# Mutating a minibinder against Francisella tularensis SdhE

The target, FAD assembly factor SdhE from Francisella tularensis subsp. tularensis: MLIKNNDLIFSSVDKIKYSARRGMLELDIILAPYLNNCYMHEDLANKKLFVEFLTSEDSDMFDWLFKGVTPPQRYQQLIDKIIKEKKKFNQTKLK

The starting binder, 64 residues long: SEESKYEAARKMGILLFMAFGGNIEKALKEYILVVKDVINMSEEELKEFFEEIVKEVKEVLENQ

Predicted starting complex, target first:
Amino acid sequence: MLIKNNDLIFSSVDKIKYSARRGMLELDIILAPYLNNCYMHEDLANKKLFVEFLTSEDSDMFDWLFKGVTPPQRYQQLIDKIIKEKKKFNQTKLK
Amino acid sequence: SEESKYEAARKMGILLFMAFGGNIEKALKEYILVVKDVINMSEEELKEFFEEIVKEVKEVLENQ
């Protein structure tokens, strides 16, 4: 228990810090307007769809959100909302 | 895969903790509600995992 918890804690802290500075920052930035403005108002099915979307590979999420690659149909509405909310946020902030 | 499952659960836990402004009780209720059926983890596993994430995030923030 103690050794397993210590190993998990140390590994998790390093991964959290690293993710926040690289992968999490990019995804955080584009996802944050959707989370702040839309997510809590979604019905349960759409909230679970968002969790399912997060199970996608990081490279796939990046392609869909940043590179304009066509996502699977079930994610199209979600991704359109995410991108729309990010664009609205950018318009209220220079750059 | 099982790695993608744990990665999604971790990402969602961090995002909900941040979105609820650190209100752990509200964040945990939402976490269990939306994650349990999608990732197929037990409520006990989700609670333990979420609490570990919150503990680690709090320690990082307090050590700024």
């Amino acid at each position: 228990m103690l050794i397993k918890n210590n190993d998990l804690i140390f590994s998790s802290v390093d991964k959290i810090k690293y993710s926040a500075r690289r992968g999490m920052l990019e995804l955080d930035i584009i996802l944050a307007p959707y989370l702040n403005n839309c997510y809590m108002h979604e019905d349960l099915a759409n909230k679970k769809l968002f969790v399912e979307f997060l199970t996608s590979e990081d490279s796939d999420m990046f392609d869909w959100l940043f590179k304009g690659v066509t996502p699977p149909q079930r994610y199209q509405q979600l991704i359109d909302k995410i991108i729309k909310e990010k664009k609205k946020f950018n318009q209220t902030k220079l750059k | 895969s099982e790695e993608s499952k744990y990665e999604a659960a971790r990402k969602m836990g961090i995002l909900l903790f941040m979105a609820f402004g650190g209100n752990i009780e509200k964040a945990l209720k939402e976490y269990i509600l939306v994650v349990k059926d999608v990732i197929n983890m037990s409520e006990e596993e989700l609670k333990e995992f979420f609490e570990e994430i919150v503990k680690e995030v709090k320690e990082v923030l307090e050590n700024q």

The site on SdhE is mostly helical. Binder helices 1 and 2 cover a hydrophobic patch formed by target L35, Y39, M40, F50, V51 and L54, with target K47, K48, E57 and D58 supplying charges around it. Binder helix 3 starts outside the interface.

All structures and outcomes here come from computation, not experiment. Each round mutates the working design, the best binder so far, and is compared with it.

## Round 1: V34Y and V60Q

Binder V34, on helix 2, rests against target K47 and V51, while binder V60 has no lasting contact. The double mutant's predicted binding falls far short of the working design's, and both mutations are dropped.

No reliable pose emerges. Tyrosine may be too large for the valine's space, though its effect is not isolated.

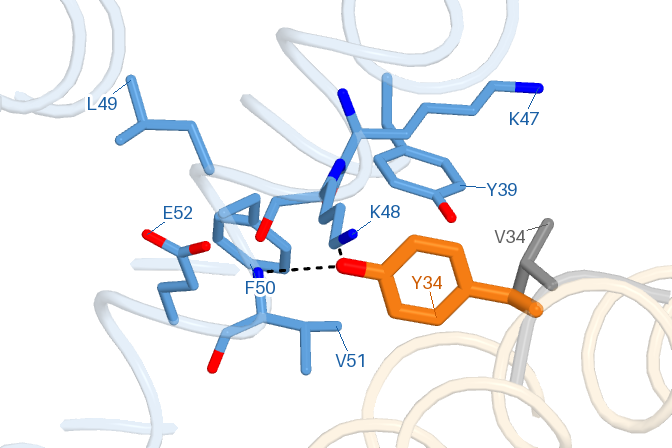
V34Y with the old binder overlaid on the new pose, showing the old side chain in gray, the new in orange, and target residues including K47 and V51 in blue. Dashes in these pictures mark polar contacts in a single prediction; some don't hold up in repeat predictions, and the text doesn't count them.

## Round 2: K11R

Consider K11R, on helix 1, where the lysine only grazes target D58. Predicted affinity rises relative to the working design, and the mutation is kept.

Binder R11 forms salt bridges with target D28 and D58 and lies against target L27 and L54. Binder S1 also gains a hydrogen bond to target E57. Arginine's longer reach and broad charged group probably let it engage both carboxylates.

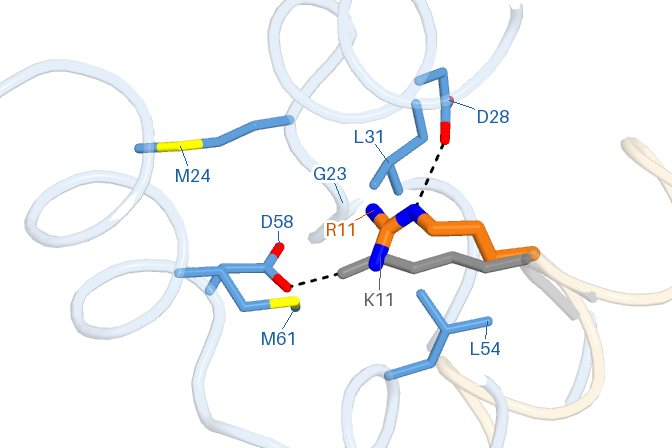
K11R, old binder overlaid on the new pose, with target residues including D28, L54 and D58.

## Round 3: S4L and D37E

Binder S4 hydrogen-bonds to target E57, and binder D37 forms a salt bridge with target K48. Carrying both mutations, the binder forms a stronger predicted interaction and becomes the working design.

Binder L4 now packs against target E57, binder E37 preserves the bridge, and binder S1 loses its hydrogen bond. Added nonpolar contact or glutamate's extra reach could account for the gain.

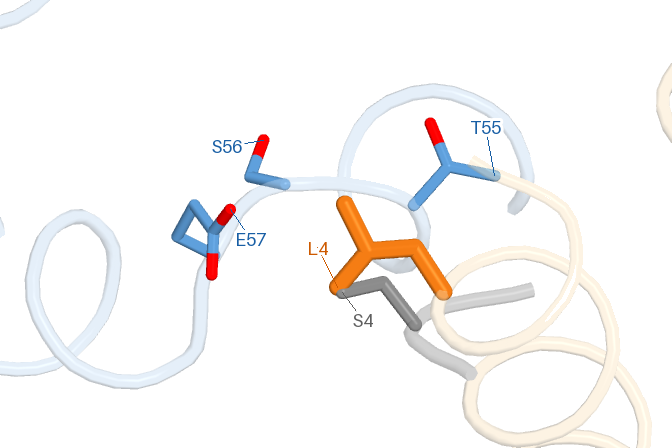
S4L beside target T55, S56 and E57.

## Round 4: E7S

Binder E7 touches target R22 and forms a salt bridge with it, but also sits near the negative charge of target D58. With E7S, the complex is expected to be about as stable as before, so the working design stands.

Serine finds no steady partner, and the pose shifts, bringing binder Y6 against target I3, N5 and I9. Losing an attraction and a repulsion together may roughly cancel out.

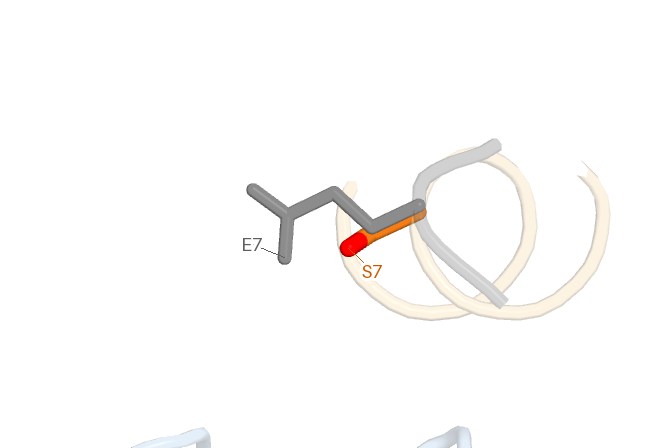
E7S, old binder overlaid on the new pose, with no target residue near enough to draw.

## Round 5: A19G

Binder A19, on helix 1, brushes target N36. The A19G variant underperforms the working design in predicted binding and is set aside.

Glycine makes no lasting contact, and the binder moves. Its R11 loses target L27 and D28, its L15 loses target F50, and its R10 approaches the like-charged target K15. The cost probably reflects this particular rearrangement more than the missing methyl contact.

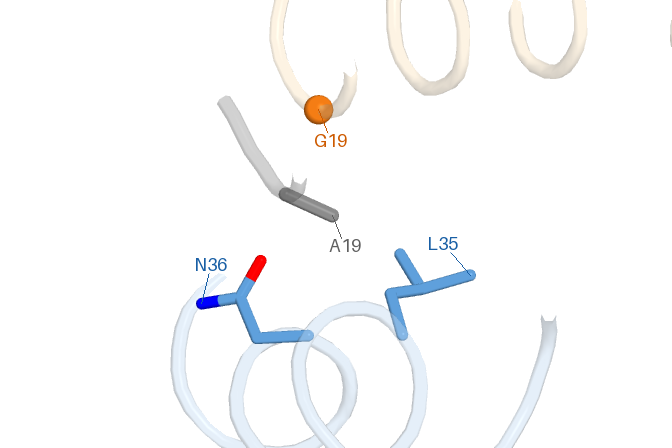
A19G beside target L35 and N36.

## Round 6: E7S, V35S, I39L and N40G

Here binder E7 lies by target R22 and D58, binder V35 and I39 both touch target V51, and the binder's loop residue N40 has no steady partner. With all four mutated, computed affinity is raised, and the set is carried forward.

Binder S7 grazes target A20. Binder L39 stays against target V51, while the binder's S35 hardly reaches it and G40 remains free. These contacts do not explain the gain, and no single mutation can be credited.

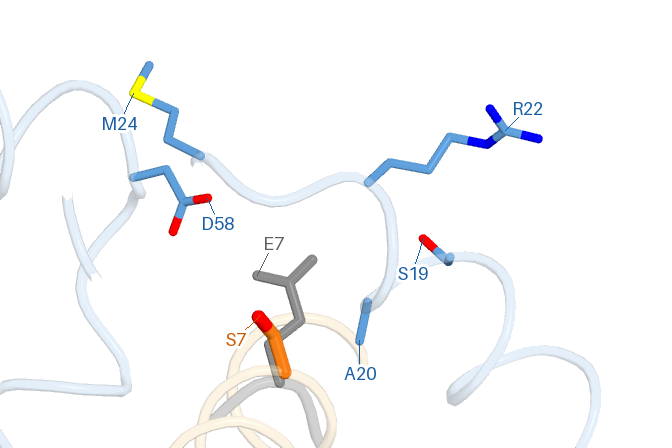
E7S among target residues including A20, R22 and D58.

## Round 7: S7E, M18F, Y31M and K36S

Binder S7 lightly touches target A20; binder M18, Y31 and K36 make no steady contact. Carrying these mutations, the binder forms a weaker modelled interaction than the working design does, and none is retained.

Binder E7 again sits near target D58, now without a salt bridge. Binder F18 reaches target N5, L8, I9 and K15, but in the shifted pose binder R11, L15 and L16 each lose a packing contact. Repulsion and lost packing plausibly outweigh the additions.

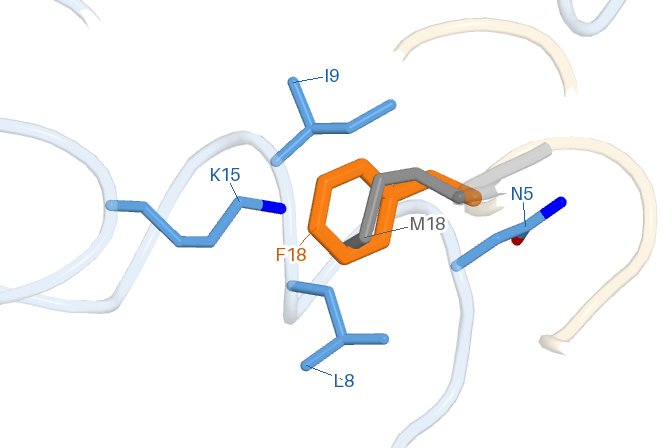
M18F, old binder overlaid on the new pose, with target N5, L8, I9 and K15.

## Round 8: A19G

Binder A19 now skims target L35 and N36. If this working design acquires A19G, the complex is predicted to be about as stable as before, so alanine stays.

Glycine keeps both faint contacts. Binder L16 loses target Y39, while binder R10 gains target I16. Unlike in round 5, the pose holds, which suggests that the effect of glycine depends on the surrounding sequence.

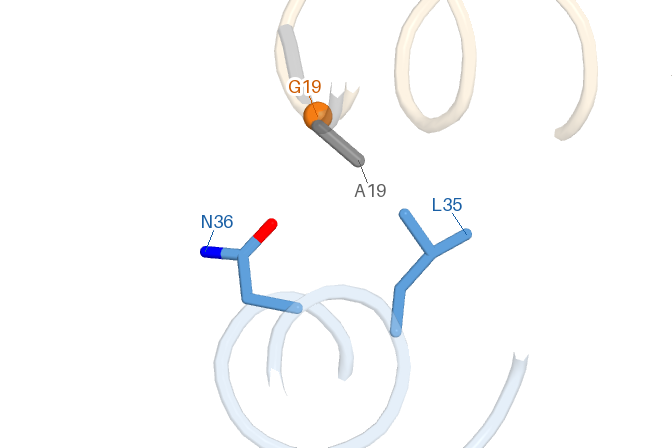
A19G next to target L35 and N36.

## Round 9: L4Y, R10M, V34Y and E37S

Binder L4 touches target E57, binder R10 target A20 and R21, and binder V34 target K47 and V51; binder E37 pairs with target K48. In predicted binding, the variant trails the working design by a wide margin and is discarded.

Its pose is too uncertain to assign contacts. V34Y is shared with round 1, again suggesting crowding, but removing a salt bridge or making either other mutation could also matter.

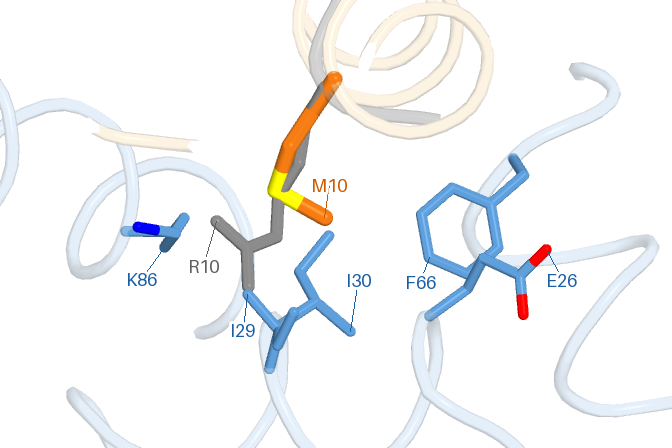
R10M, old binder overlaid on the new pose, with target residues including E26, I29 and I30.

## Round 10: K5H, R10I, L15M and A19H

Consider four mutations on helix 1. Binder K5 grazes target T55, and binder A19 target L35 and N36. Binder R10 lies on target A20 and R21, and binder L15 on target L31, L35 and F50. Predicted affinity is essentially unchanged, and the working design remains.

Binder H5 settles on target T55, binder I10 moves to target K15 and I16, binder M15 adds target L54, and binder H19 hydrogen-bonds to target N36. Lost packing on target L27 and Y39 may offset these gains.

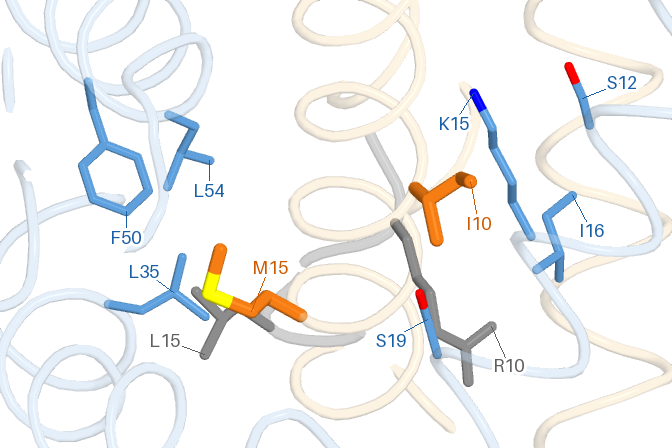
L15M and R10I with target residues including K15, I16, L35, F50 and L54.

## Round 11: E51S

Binder E51, on helix 3, has no regular target contact. With E51S, the binder's computed interaction roughly matches that of the working design, and the mutation is not adopted.

Serine is equally unengaged. The pose shifts and helix 1 trades some contacts, apparently at little net cost.

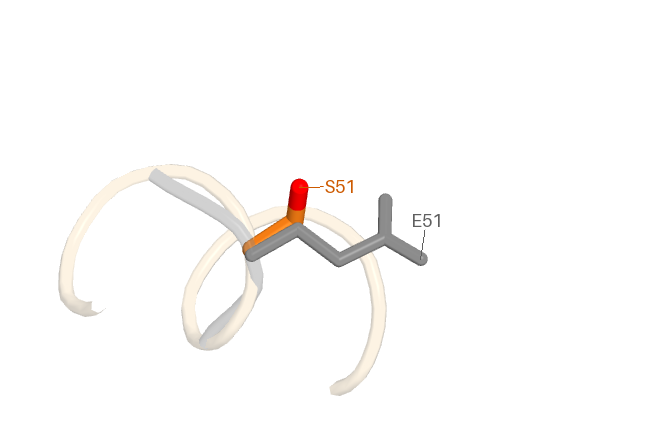
E51S, old binder overlaid on the new pose, with no target residue in drawing range.

## Round 12: S7T, L33E, S35L and F49D

Binder L33 rests on target L44, binder S7 and S35 brush target A20 and V51 respectively, and binder F49 has no steady target contact. With these mutations, the complex is expected to be far less stable, and they are dropped.

Binder T7 and L35 pack more closely, and binder D49 pairs with target K17. However, binder E33 loses target L44, and binder L16, E30 and V38 each lose a contact. Replacing two hydrophobic residues with acids may disturb both the interface and the binder's own fold.

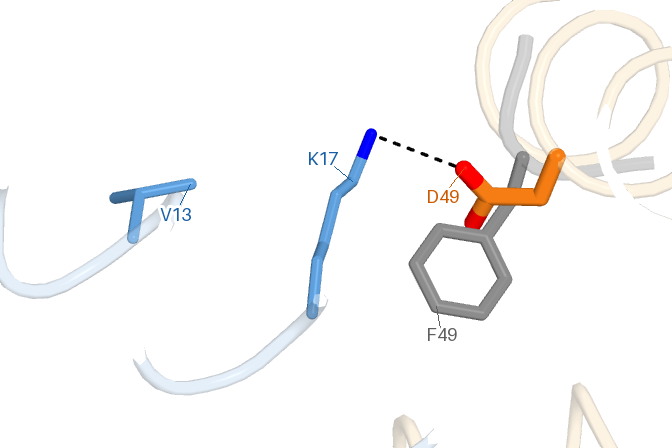
F49D beside target V13 and K17.

## Round 13: K55R and E62A

Binder K55 and E62 lie on helix 3 without steady target contacts. The variant's predicted binding parallels that of the working design, which stays in place.

Neither new side chain engages the target, probably explaining the tie, although a salt bridge appears between binder E3 and target R21.

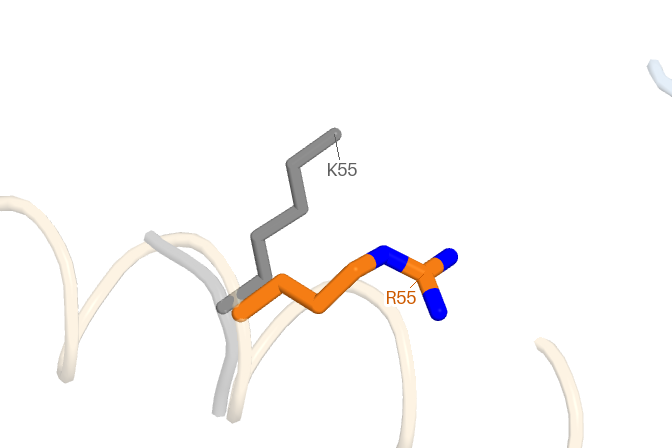
K55R, with no target residue close enough to show.

## Round 14: L4W

Take L4W, which replaces the leucine lying against target E57. Modelled affinity is slightly lowered relative to the working design, so leucine stays.

Tryptophan contacts target T55 instead, and the pose shifts. The large ring may fit this position a little less comfortably.

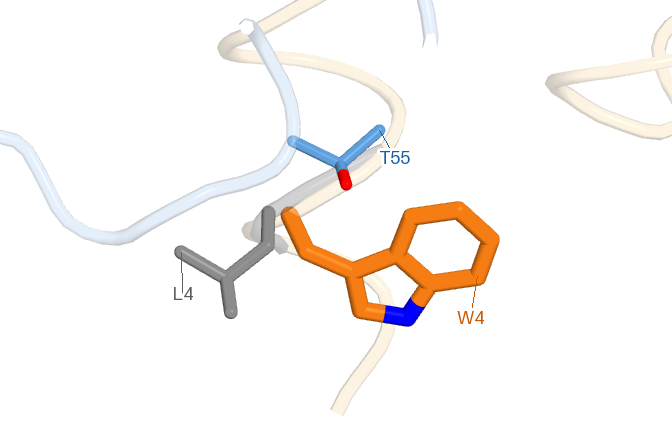
L4W, old binder overlaid on the new pose, with target T55.

## The resulting design: S4L, E7S, K11R, V35S, D37E, I39L and N40G

The best design overall comes from round 6 and includes the mutations of rounds 2 and 3. Its predicted binding is far better than the starting binder's, and its interface is modelled with confidence.

Its sequence: SEELKYSAARRMGILLFMAFGGNIEKALKEYILVSKEVLGMSEEELKEFFEEIVKEVKEVLENQ

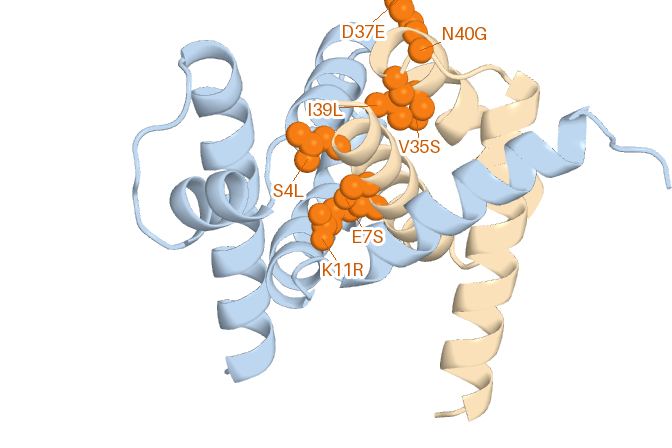
The final complex, with the target pale blue, the binder pale orange and side chains that differ from the start as orange spheres.

## What SdhE wants from a binder

The predictions favor a hydrophobic center. Binder A8, M12, L15, L16 and F20 on helix 1 cover the patch around target Y39, F50 and L54, while the binder's aliphatic L33, V34, V38 and L39 cover target L44 and V51. Several of these binder positions are never mutated, so their role is inferred from contacts.

Around that center, the predictions favor complementary charges. Arginine at binder position 11, reaching target D28 and D58, is the only gain traced to a single mutation. Binder E30 and E37 pair with target K47 and K48. Leucine suits binder position 4 slightly better than tryptophan does, and serine at binder position 7 avoids a like charge near target D58, though it brings no gain alone.

The predictions disfavor variants with tyrosine at binder position 34 or acids at binder positions 33 and 49, all tested only alongside other mutations. Surface mutations on helix 3 alone change little, and new peripheral contacts bring no predicted benefit when central packing is lost.